# Substitutions in a nanobody designed against cold shock protein CspA

The starting design is a 123-residue nanobody (VHH) modelled against the exposed aromatic face of the CspA β-sheet.

Target sequence: MAHYTGTVKWFNNAKGYGFLGHDGGADVFVHYSSIQTEGYKTLKEGDEVTFDIIQGDKGPQADRVEMRHGKTPSSGRTLNSDGHSTELAG

Starting design: QVQLVESGGGVVQPGRSLRLSCAASGFTGSWVSQGWYRQAPGKQRELVASIISFGGIKNYADSVKGRFTISRDNSKNTMYLQMNSLKPEDTAVYYCAREDFDESTSYPTDEYWGQGTQVTVSS

A model of the two together, with the target as the first chain:
């Protein structure tokens, strides 16, 4: 039941936390330890993600966060050129 | 009005311990992140340990993992860093920092910093 698709609103890589946005409600706190992505351990503004929501004492928190673009980039390939986002720029 | 005040720094021999304190006063918002940072001469400031209010999650730099422990006393609004087995490379100015959370925007406020406390580990 708790499976959502959303977008990274912001993420502070040094502190390992940020917030995700999604159409189903309020923005959701995310911590680095909840990221399940192979090869990518950083998030950046605009990344598309999937996640579960856990209700904590301080409000909704993301869990099992995965990058939606992570299903193919197994290795060895430099990125799409476009603008800001290079999947492996990190 | 708002203040973060570090204390507990000093000069110690390798292998000894120090406990740093960071007392917060004057804050009216809810904190989202508090942490300890350090800066050695000629180096960039680096995160040493942090605690996030959501879930109470703690993070440590690899260089201090197993030796340093971050904790918080809610009743005193004070954060601590217990530093055991100190090494010369731990010599730095240590700063505490705090971010509050702006619920209306879902962004943290500006990060507040203390003045720093010197830790020197030398024989």
């Amino acid at each position: 039941m708790a499976h959502y698709t959303g977008t990274v609103k912001w993420f502070n890589n040094a502190k390992g936390y940020g917030f995700l946005g999604h159409d189903g409600g309020a923005d959701v706190f995310v911590h680095y330890s909840s990221i399940q992505t192979e090869g990518y351990k950083t998030l950046k503004e605009g990344d598309e993600v999937t996640f579960d929501i856990i209700q904590g004492d301080k409000g909704p928190q993301a869990d099992r966060v995965e990058m939606r673009h992570g299903k193919t980039p197994s290795s060895g390939r430099t990125l799409n050129s476009d603008g800001h986002s290079t999947e492996l720029a990190g | 009005q708002v203040q973060l005040v570090e204390s507990g720094g000093g000069v110690v021999q390798p292998g000894r311990s120090l406990r740093l304190s960071c007392a917060a006063s004057g804050f009216t918002g809810s904190w989202v992140s508090q942490g300890w940072y350090r800066q050695a001469p000629g180096k960039q400031r680096e995160l040493v340990a942090s605690i996030i209010s959501f879930g109470g999650i703690k993070n440590y730099a690899d260089s201090v993992k197993g030796r340093f422990t971050i904790s918080r006393d809610n009743s005193k609004n004070t954060m601590y860093l217990q530093m055991n087995s100190l090494k010369p490379e731990d010599t730095a100015v240590y700063y505490c920092a705090r971010e509050d959370f702006d619920e209306s925007t879902s962004y943290p406020t500006d990060e507040y910093w203390g003045q720093g406390t010197q830790v020197t580990v030398s024989s």

Numbering is sequential along each chain and follows no antibody scheme. In CDR1, Val32 and Ser33 rest on target Tyr17. In CDR2, Ile52, Phe54 and Ile57 together cover target Tyr17, Phe19, Phe29, His31 and Lys58. CDR3 sets Phe101 against target Phe19, runs residues 105 to 108 along target Lys9 and Trp10, and pairs Glu99 and Glu111 with target Lys15.

All structures and outcomes here come from computed predictions rather than measurements. Each design is built from and compared with the best so far, called the parent sequence.

(1) With phenylalanine in place of Ser33 and methionine in place of Pro108, predicted affinity is lower. In the parent sequence, Ser33 touches target Tyr17 and Pro108 lies against target Trp10. The variant cannot be placed reliably on the target, so its contacts are unknown and neither substitution can be singled out. Both are dropped.

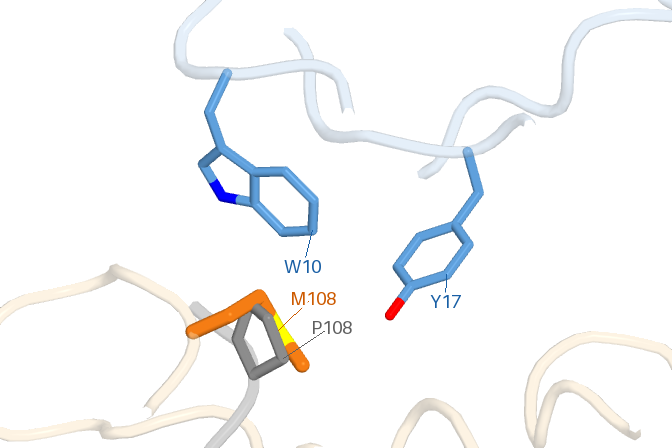
Methionine in place of Pro108, with target Trp10 and Tyr17; in close-ups the old side chain is gray, the new one orange and target residues blue. Here and below, any dashes link polar atoms that lie close in one sampled model; the text follows the consensus of the predictions, so the two can differ.

(2) Aspartate in place of Glu99 greatly strengthens the predicted interaction. Both acids form a salt bridge with target Lys15 and a hydrogen bond to target Tyr17. Aspartate also packs against that lysine, and binder Val32 now reaches target Phe29. Being one methylene shorter, it may let the surfaces sit closer while keeping the same polar partners. This design becomes the parent sequence.

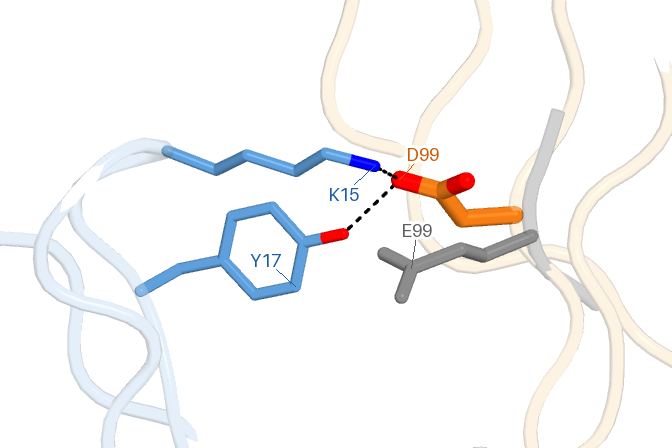
Aspartate in place of Glu99, with target Lys15 and Tyr17.

(3) Serine in place of Phe54, together with alanine in place of Ser106, is likely a large setback. Phe54 lies against target Phe19, Phe29 and Lys58. Ser106 touches target Phe19 and hydrogen-bonds to target Asp27 and, through the backbone, Trp10. No dependable pose emerges for the variant, but removing either the ring or the hydroxyl could be costly. The parent sequence stands.

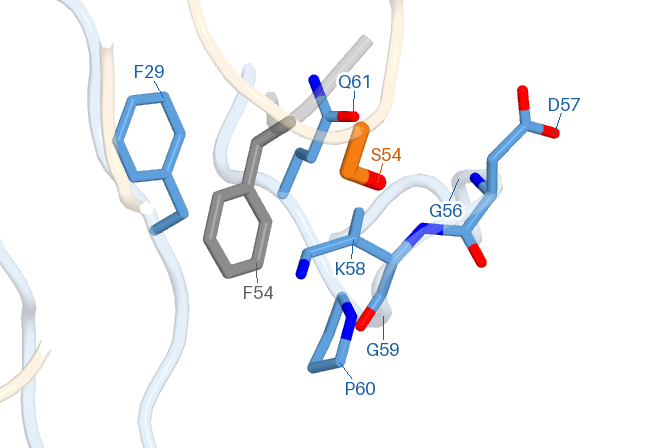
Serine in place of Phe54, laid onto the parent pose, with target Phe29, Lys58 and Gly59.

(4) The design with isoleucine in place of Val32 has higher predicted affinity than the parent sequence. Valine contacts target Tyr17 and Phe29, and isoleucine keeps both while reaching target Trp10. One extra carbon on a similarly branched side chain probably fills the space among these rings more completely. Ile32 is carried forward.

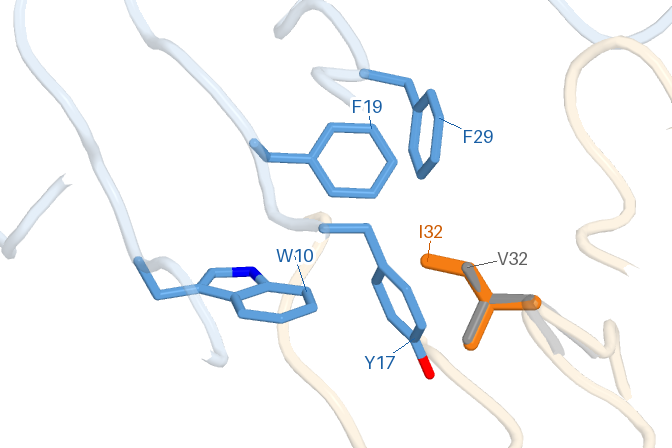
Isoleucine in place of Val32, with target Trp10, Tyr17, Phe19 and Phe29.

(5) Modelling suggests that, with tryptophan in place of both Ile32 and Pro108, the binder loses much of its affinity. Ile32 sits among target Trp10, Tyr17 and Phe29, and Pro108 lies on the same Trp10. The variant's placement is uncertain. Crowding by one or both indole rings is a plausible cause, and neither substitution is kept.

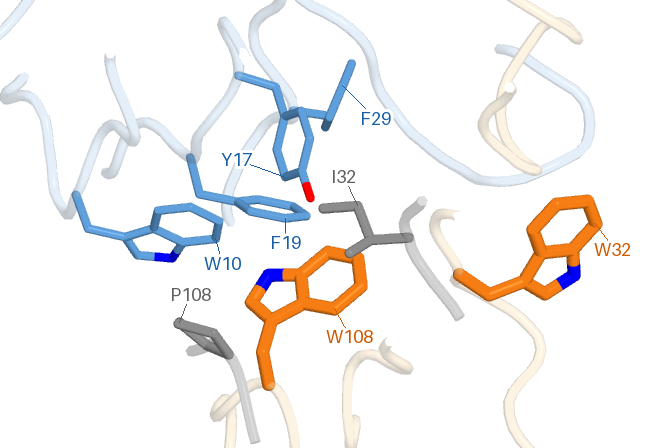
Tryptophan in place of Ile32 and Pro108, laid onto the parent pose, with target Trp10, Tyr17, Phe19 and Phe29.

(6) Once tyrosine is in place of Phe101 and arginine in place of Tyr107, predicted affinity is about unchanged. Tyr101 keeps the contact with target Phe19 and adds target Lys58. Arg107 still lies along target Lys9 and Trp10 and hydrogen-bonds to the Lys9 backbone, but brings a positive charge close to that lysine. Gains and costs may cancel, or all may be small. The parent sequence is retained.

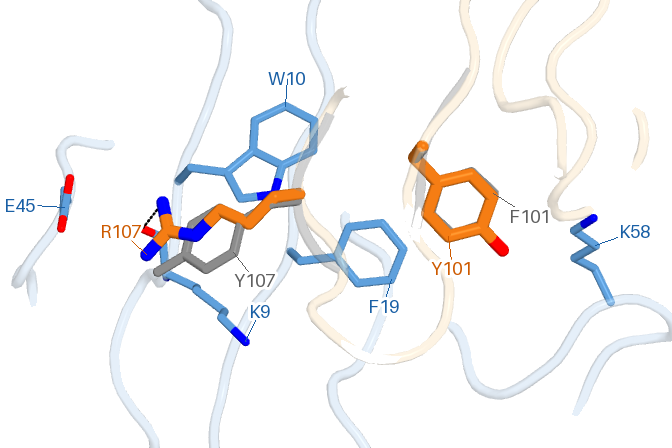
Arginine in place of Tyr107 and tyrosine in place of Phe101, with target Lys9, Trp10, Phe19 and Lys58.

(7) Serine in place of Phe54, this time alone, greatly weakens the predicted interaction. The parent's ring contacts target Phe19, Phe29, Lys58 and Gly59, and without it the model settles on no trustworthy arrangement. A small polar side chain presumably cannot cover this largely nonpolar patch. The substitution is discarded; it could account for the loss in design 3, leaving the effect of Ala106 unknown.

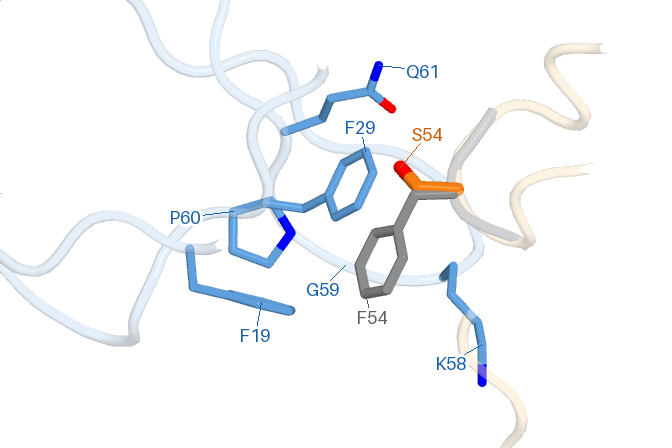
Serine in place of Phe54, laid onto the parent pose, with target Phe19, Phe29, Lys58 and Gly59.

(8) Phenylalanine in place of Ile52, with tyrosine in place of Phe101, is likely an improvement. Phe52 keeps target Tyr17 and Phe29 and extends to target His31, while Tyr101 again adds target Lys58. Elsewhere, binder Ile32 gains target Phe19, and binder Asn59 hydrogen-bonds to target Tyr32. A flat ring at 52 may suit this aromatic surface better than a branched chain, although neither substitution is tested alone. Both enter the parent sequence.

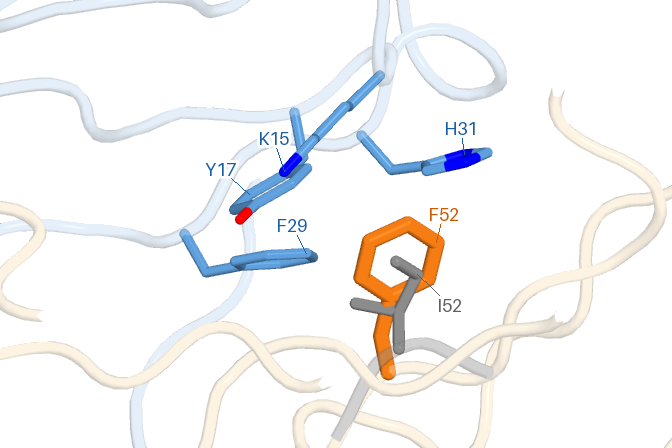
Phenylalanine in place of Ile52, with target Tyr17, Phe29 and His31.

(9) For the design with methionine in place of Ser33 and tyrosine in place of Ile57, computed affinity is higher than the parent's. Met33 adds target Lys15 to the existing contact with target Tyr17. Tyr57 stays on target His31, reaches target Phe29 and hydrogen-bonds to target Ser34. Binder Asn59 trades its bond to target Tyr32 for bonds to target His31 and the Lys15 backbone, while binder Asp99 loses its packing against Lys15. Broader coverage by either larger side chain may explain the gain, and both are carried forward.

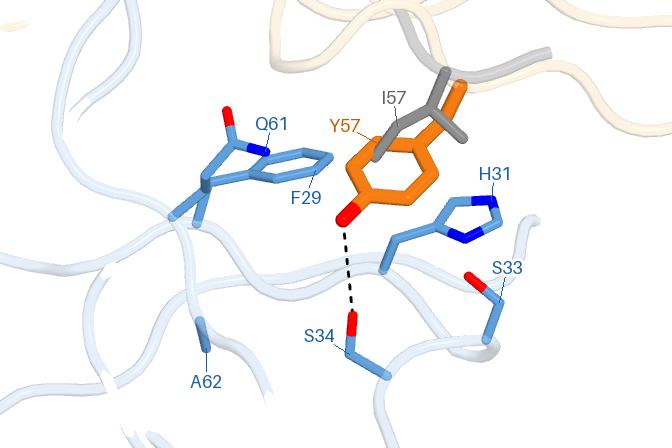
Tyrosine in place of Ile57, with target Phe29, His31 and Ser34.

(10) Modelling suggests that, with methionine in place of Tyr107, the binder retains about the same affinity. Methionine lies against target Lys9 and Trp10 as tyrosine does, so this contact appears not to require a ring. The parent sequence keeps Tyr107.

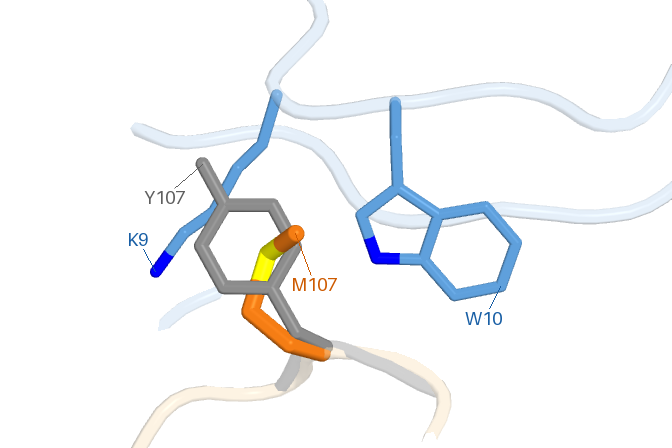
Methionine in place of Tyr107, with target Lys9 and Trp10.

(11) With tryptophan in place of Glu103 and tyrosine in place of Pro108, expected affinity is far lower. Position 103 exchanges a salt bridge with target Lys58 for contact with target Phe19, and Tyr108 only grazes target Trp10, on which proline rests. Binder Tyr101 and Thr109 now meet Trp10, and Tyr101 hydrogen-bonds to target Asp27. However, binder Phe54 loses Phe19, and the backbone hydrogen bonds from binder Thr105 and Ser106 to target Lys9 and Trp10 disappear. The pair seems to shift CDR3 out of register with the target strand, and is dropped.

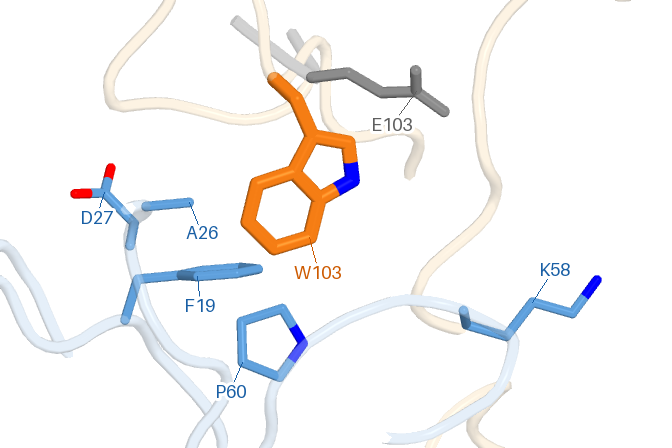
Tryptophan in place of Glu103, with target Phe19, Asp27 and Lys58.

(12) Threonine in place of Tyr57 leaves the predicted interaction about as strong as before. Thr57 keeps target His31, gives up target Phe29 and Ser34, and hydrogen-bonds to target Gln61, which loses its backbone bond with binder Gly55. Binder Asn59 now packs against His31 and bonds to target Tyr32 instead of target His31 and Lys15. This region apparently accommodates alternative polar networks. The parent sequence is unchanged.

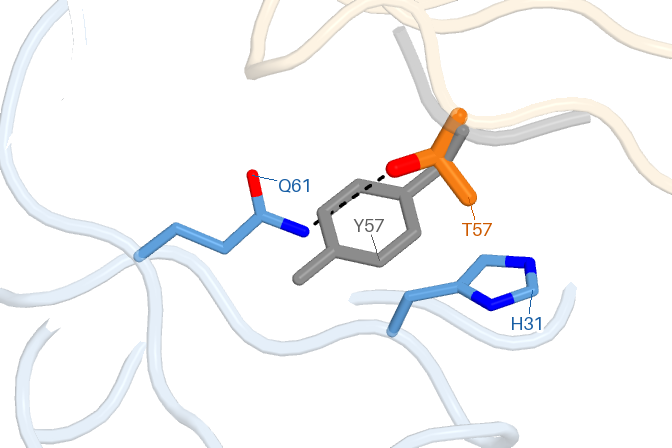
Threonine in place of Tyr57, with the parent laid onto the new pose beside target His31 and Gln61.

(13) Isoleucine in place of Tyr57, with arginine in place of Tyr107, is likely neutral. Ile57 retains only target His31, and binder Asn59 again switches its hydrogen bonding to target Tyr32. Arg107 preserves the contacts with target Lys9 and Trp10 despite the nearby like charge. Together with design 12, this suggests that Met33 matters more than Tyr57 in design 9, though Met33 is never tested alone. Neither substitution is adopted.

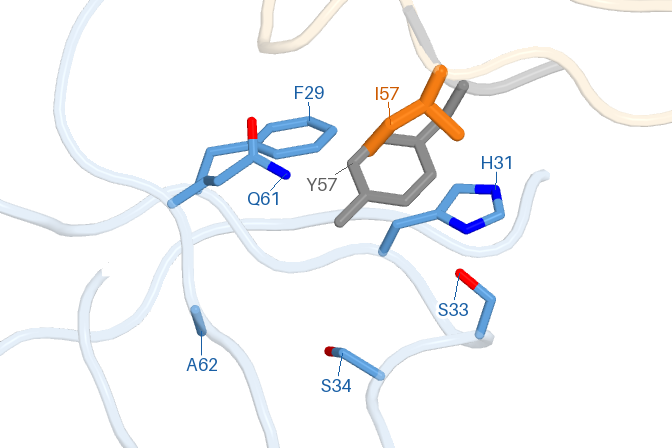
Isoleucine in place of Tyr57, with target Phe29, His31 and Ser34.

(14) The design with alanine in place of Phe52 and leucine in place of Tyr101 has lower predicted affinity than the parent sequence. Ala52 keeps target Phe29 but loses target Tyr17 and His31, and Leu101 keeps target Phe19 but loses target Lys58. Nearby hydrogen bonds rearrange, and target Lys15 packs against binder Asp99 instead of Met33. Thinner coverage of the aromatic face is a likely cause, with each substitution's share unresolved. Phe52 and Tyr101 remain.

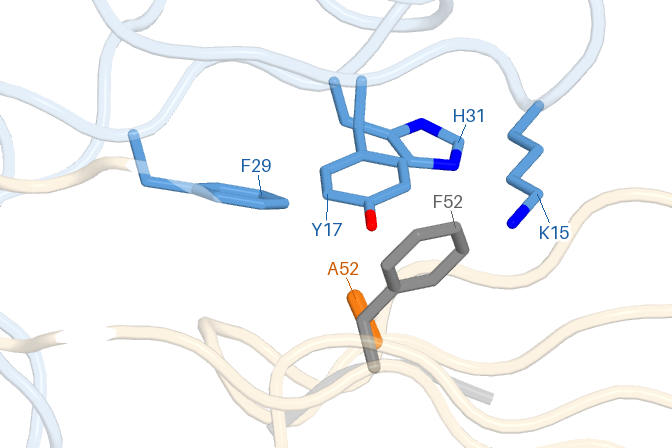
Alanine in place of Phe52, with target Tyr17, Phe29 and His31.

(15) Modelling suggests that, with tryptophan in place of Ile32 and isoleucine in place of Ser106, affinity falls sharply. In the parent sequence, Ile32 fits against target Tyr17, Phe19 and Phe29, and Ser106 hydrogen-bonds to target Asp27 and Trp10. No reliable complex is obtained. Tryptophan may be too large, as suspected in design 5, and isoleucine has no hydroxyl to offer Asp27. Both are discarded.

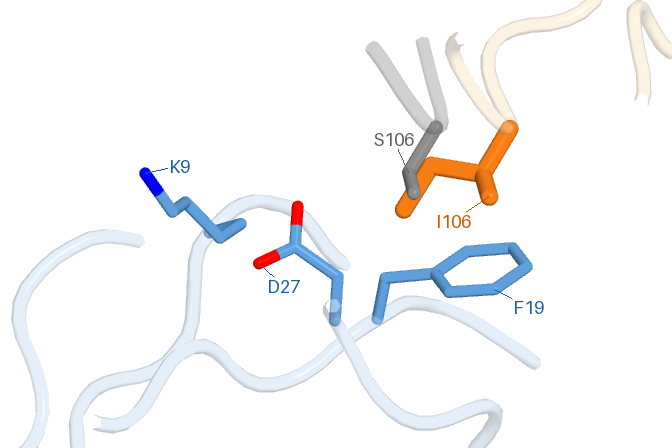
Isoleucine in place of Ser106, with target Lys9, Phe19 and Asp27.

(16) Once valine is in place of Pro108, predicted affinity is essentially unchanged. Both residues rest on target Trp10, suggesting that a compact nonpolar side chain suffices without proline's backbone constraint. The parent sequence keeps Pro108.

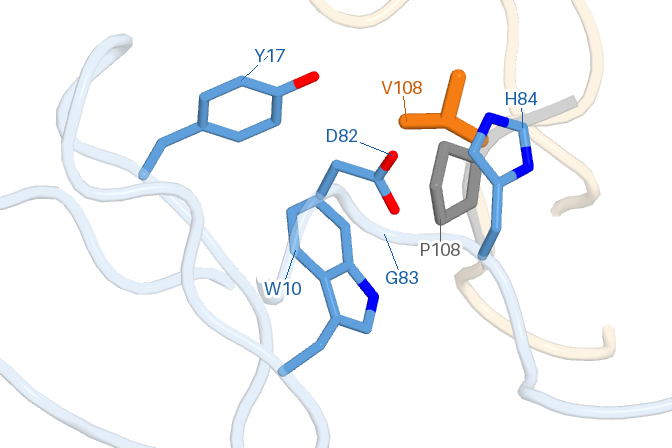
Valine in place of Pro108, with the parent laid onto the new pose beside target Trp10 and Tyr17.

The best sequence overall is design 9, which has a confidently modelled interface and far higher predicted affinity than the start. It carries Ile32, Met33, Phe52, Tyr57, Asp99 and Tyr101.

Final design: QVQLVESGGGVVQPGRSLRLSCAASGFTGSWIMQGWYRQAPGKQRELVASIFSFGGYKNYADSVKGRFTISRDNSKNTMYLQMNSLKPEDTAVYYCARDDYDESTSYPTDEYWGQGTQVTVSS

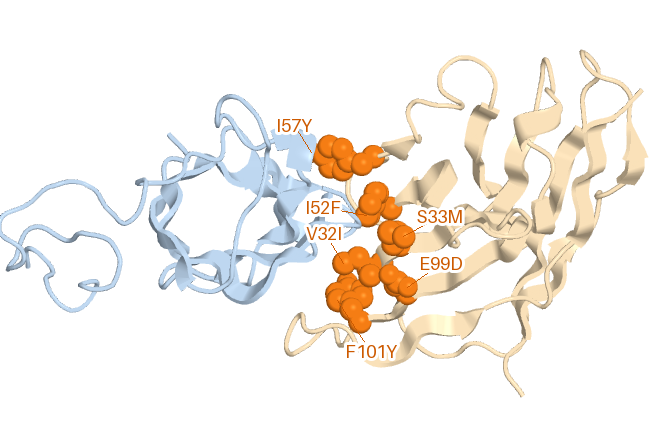
The final complex, with the target pale blue, the binder pale orange and side chains that differ from the start as orange spheres.

The predictions favor a binder that closely covers target Tyr17, Phe19, Phe29 and His31 with nonpolar side chains. The clearest evidence is for phenylalanine over serine at binder position 54 and isoleucine over valine at 32. Rings at 52 and 101 and methionine at 33 are supported only in combination. Around this core, the favored design places acids against the target's lysines: binder Asp99 and Glu111 against Lys15, and binder Glu103 against Lys58. At 99, the shorter acid is strongly preferred. The design also keeps backbone hydrogen bonds from binder Thr105 and Ser106 to target Lys9 and Trp10, with a compact residue at 108, where valine serves about as well as proline.

Binder positions 57 and 107 are permissive, accepting tyrosine, threonine or isoleucine at the first and tyrosine, methionine or arginine at the second. The predictions argue most directly against a small polar residue at 54. On the evidence of paired substitutions, they also disfavor tryptophan at 32, large side chains at 108 and removing the rings at 52 and 101 together.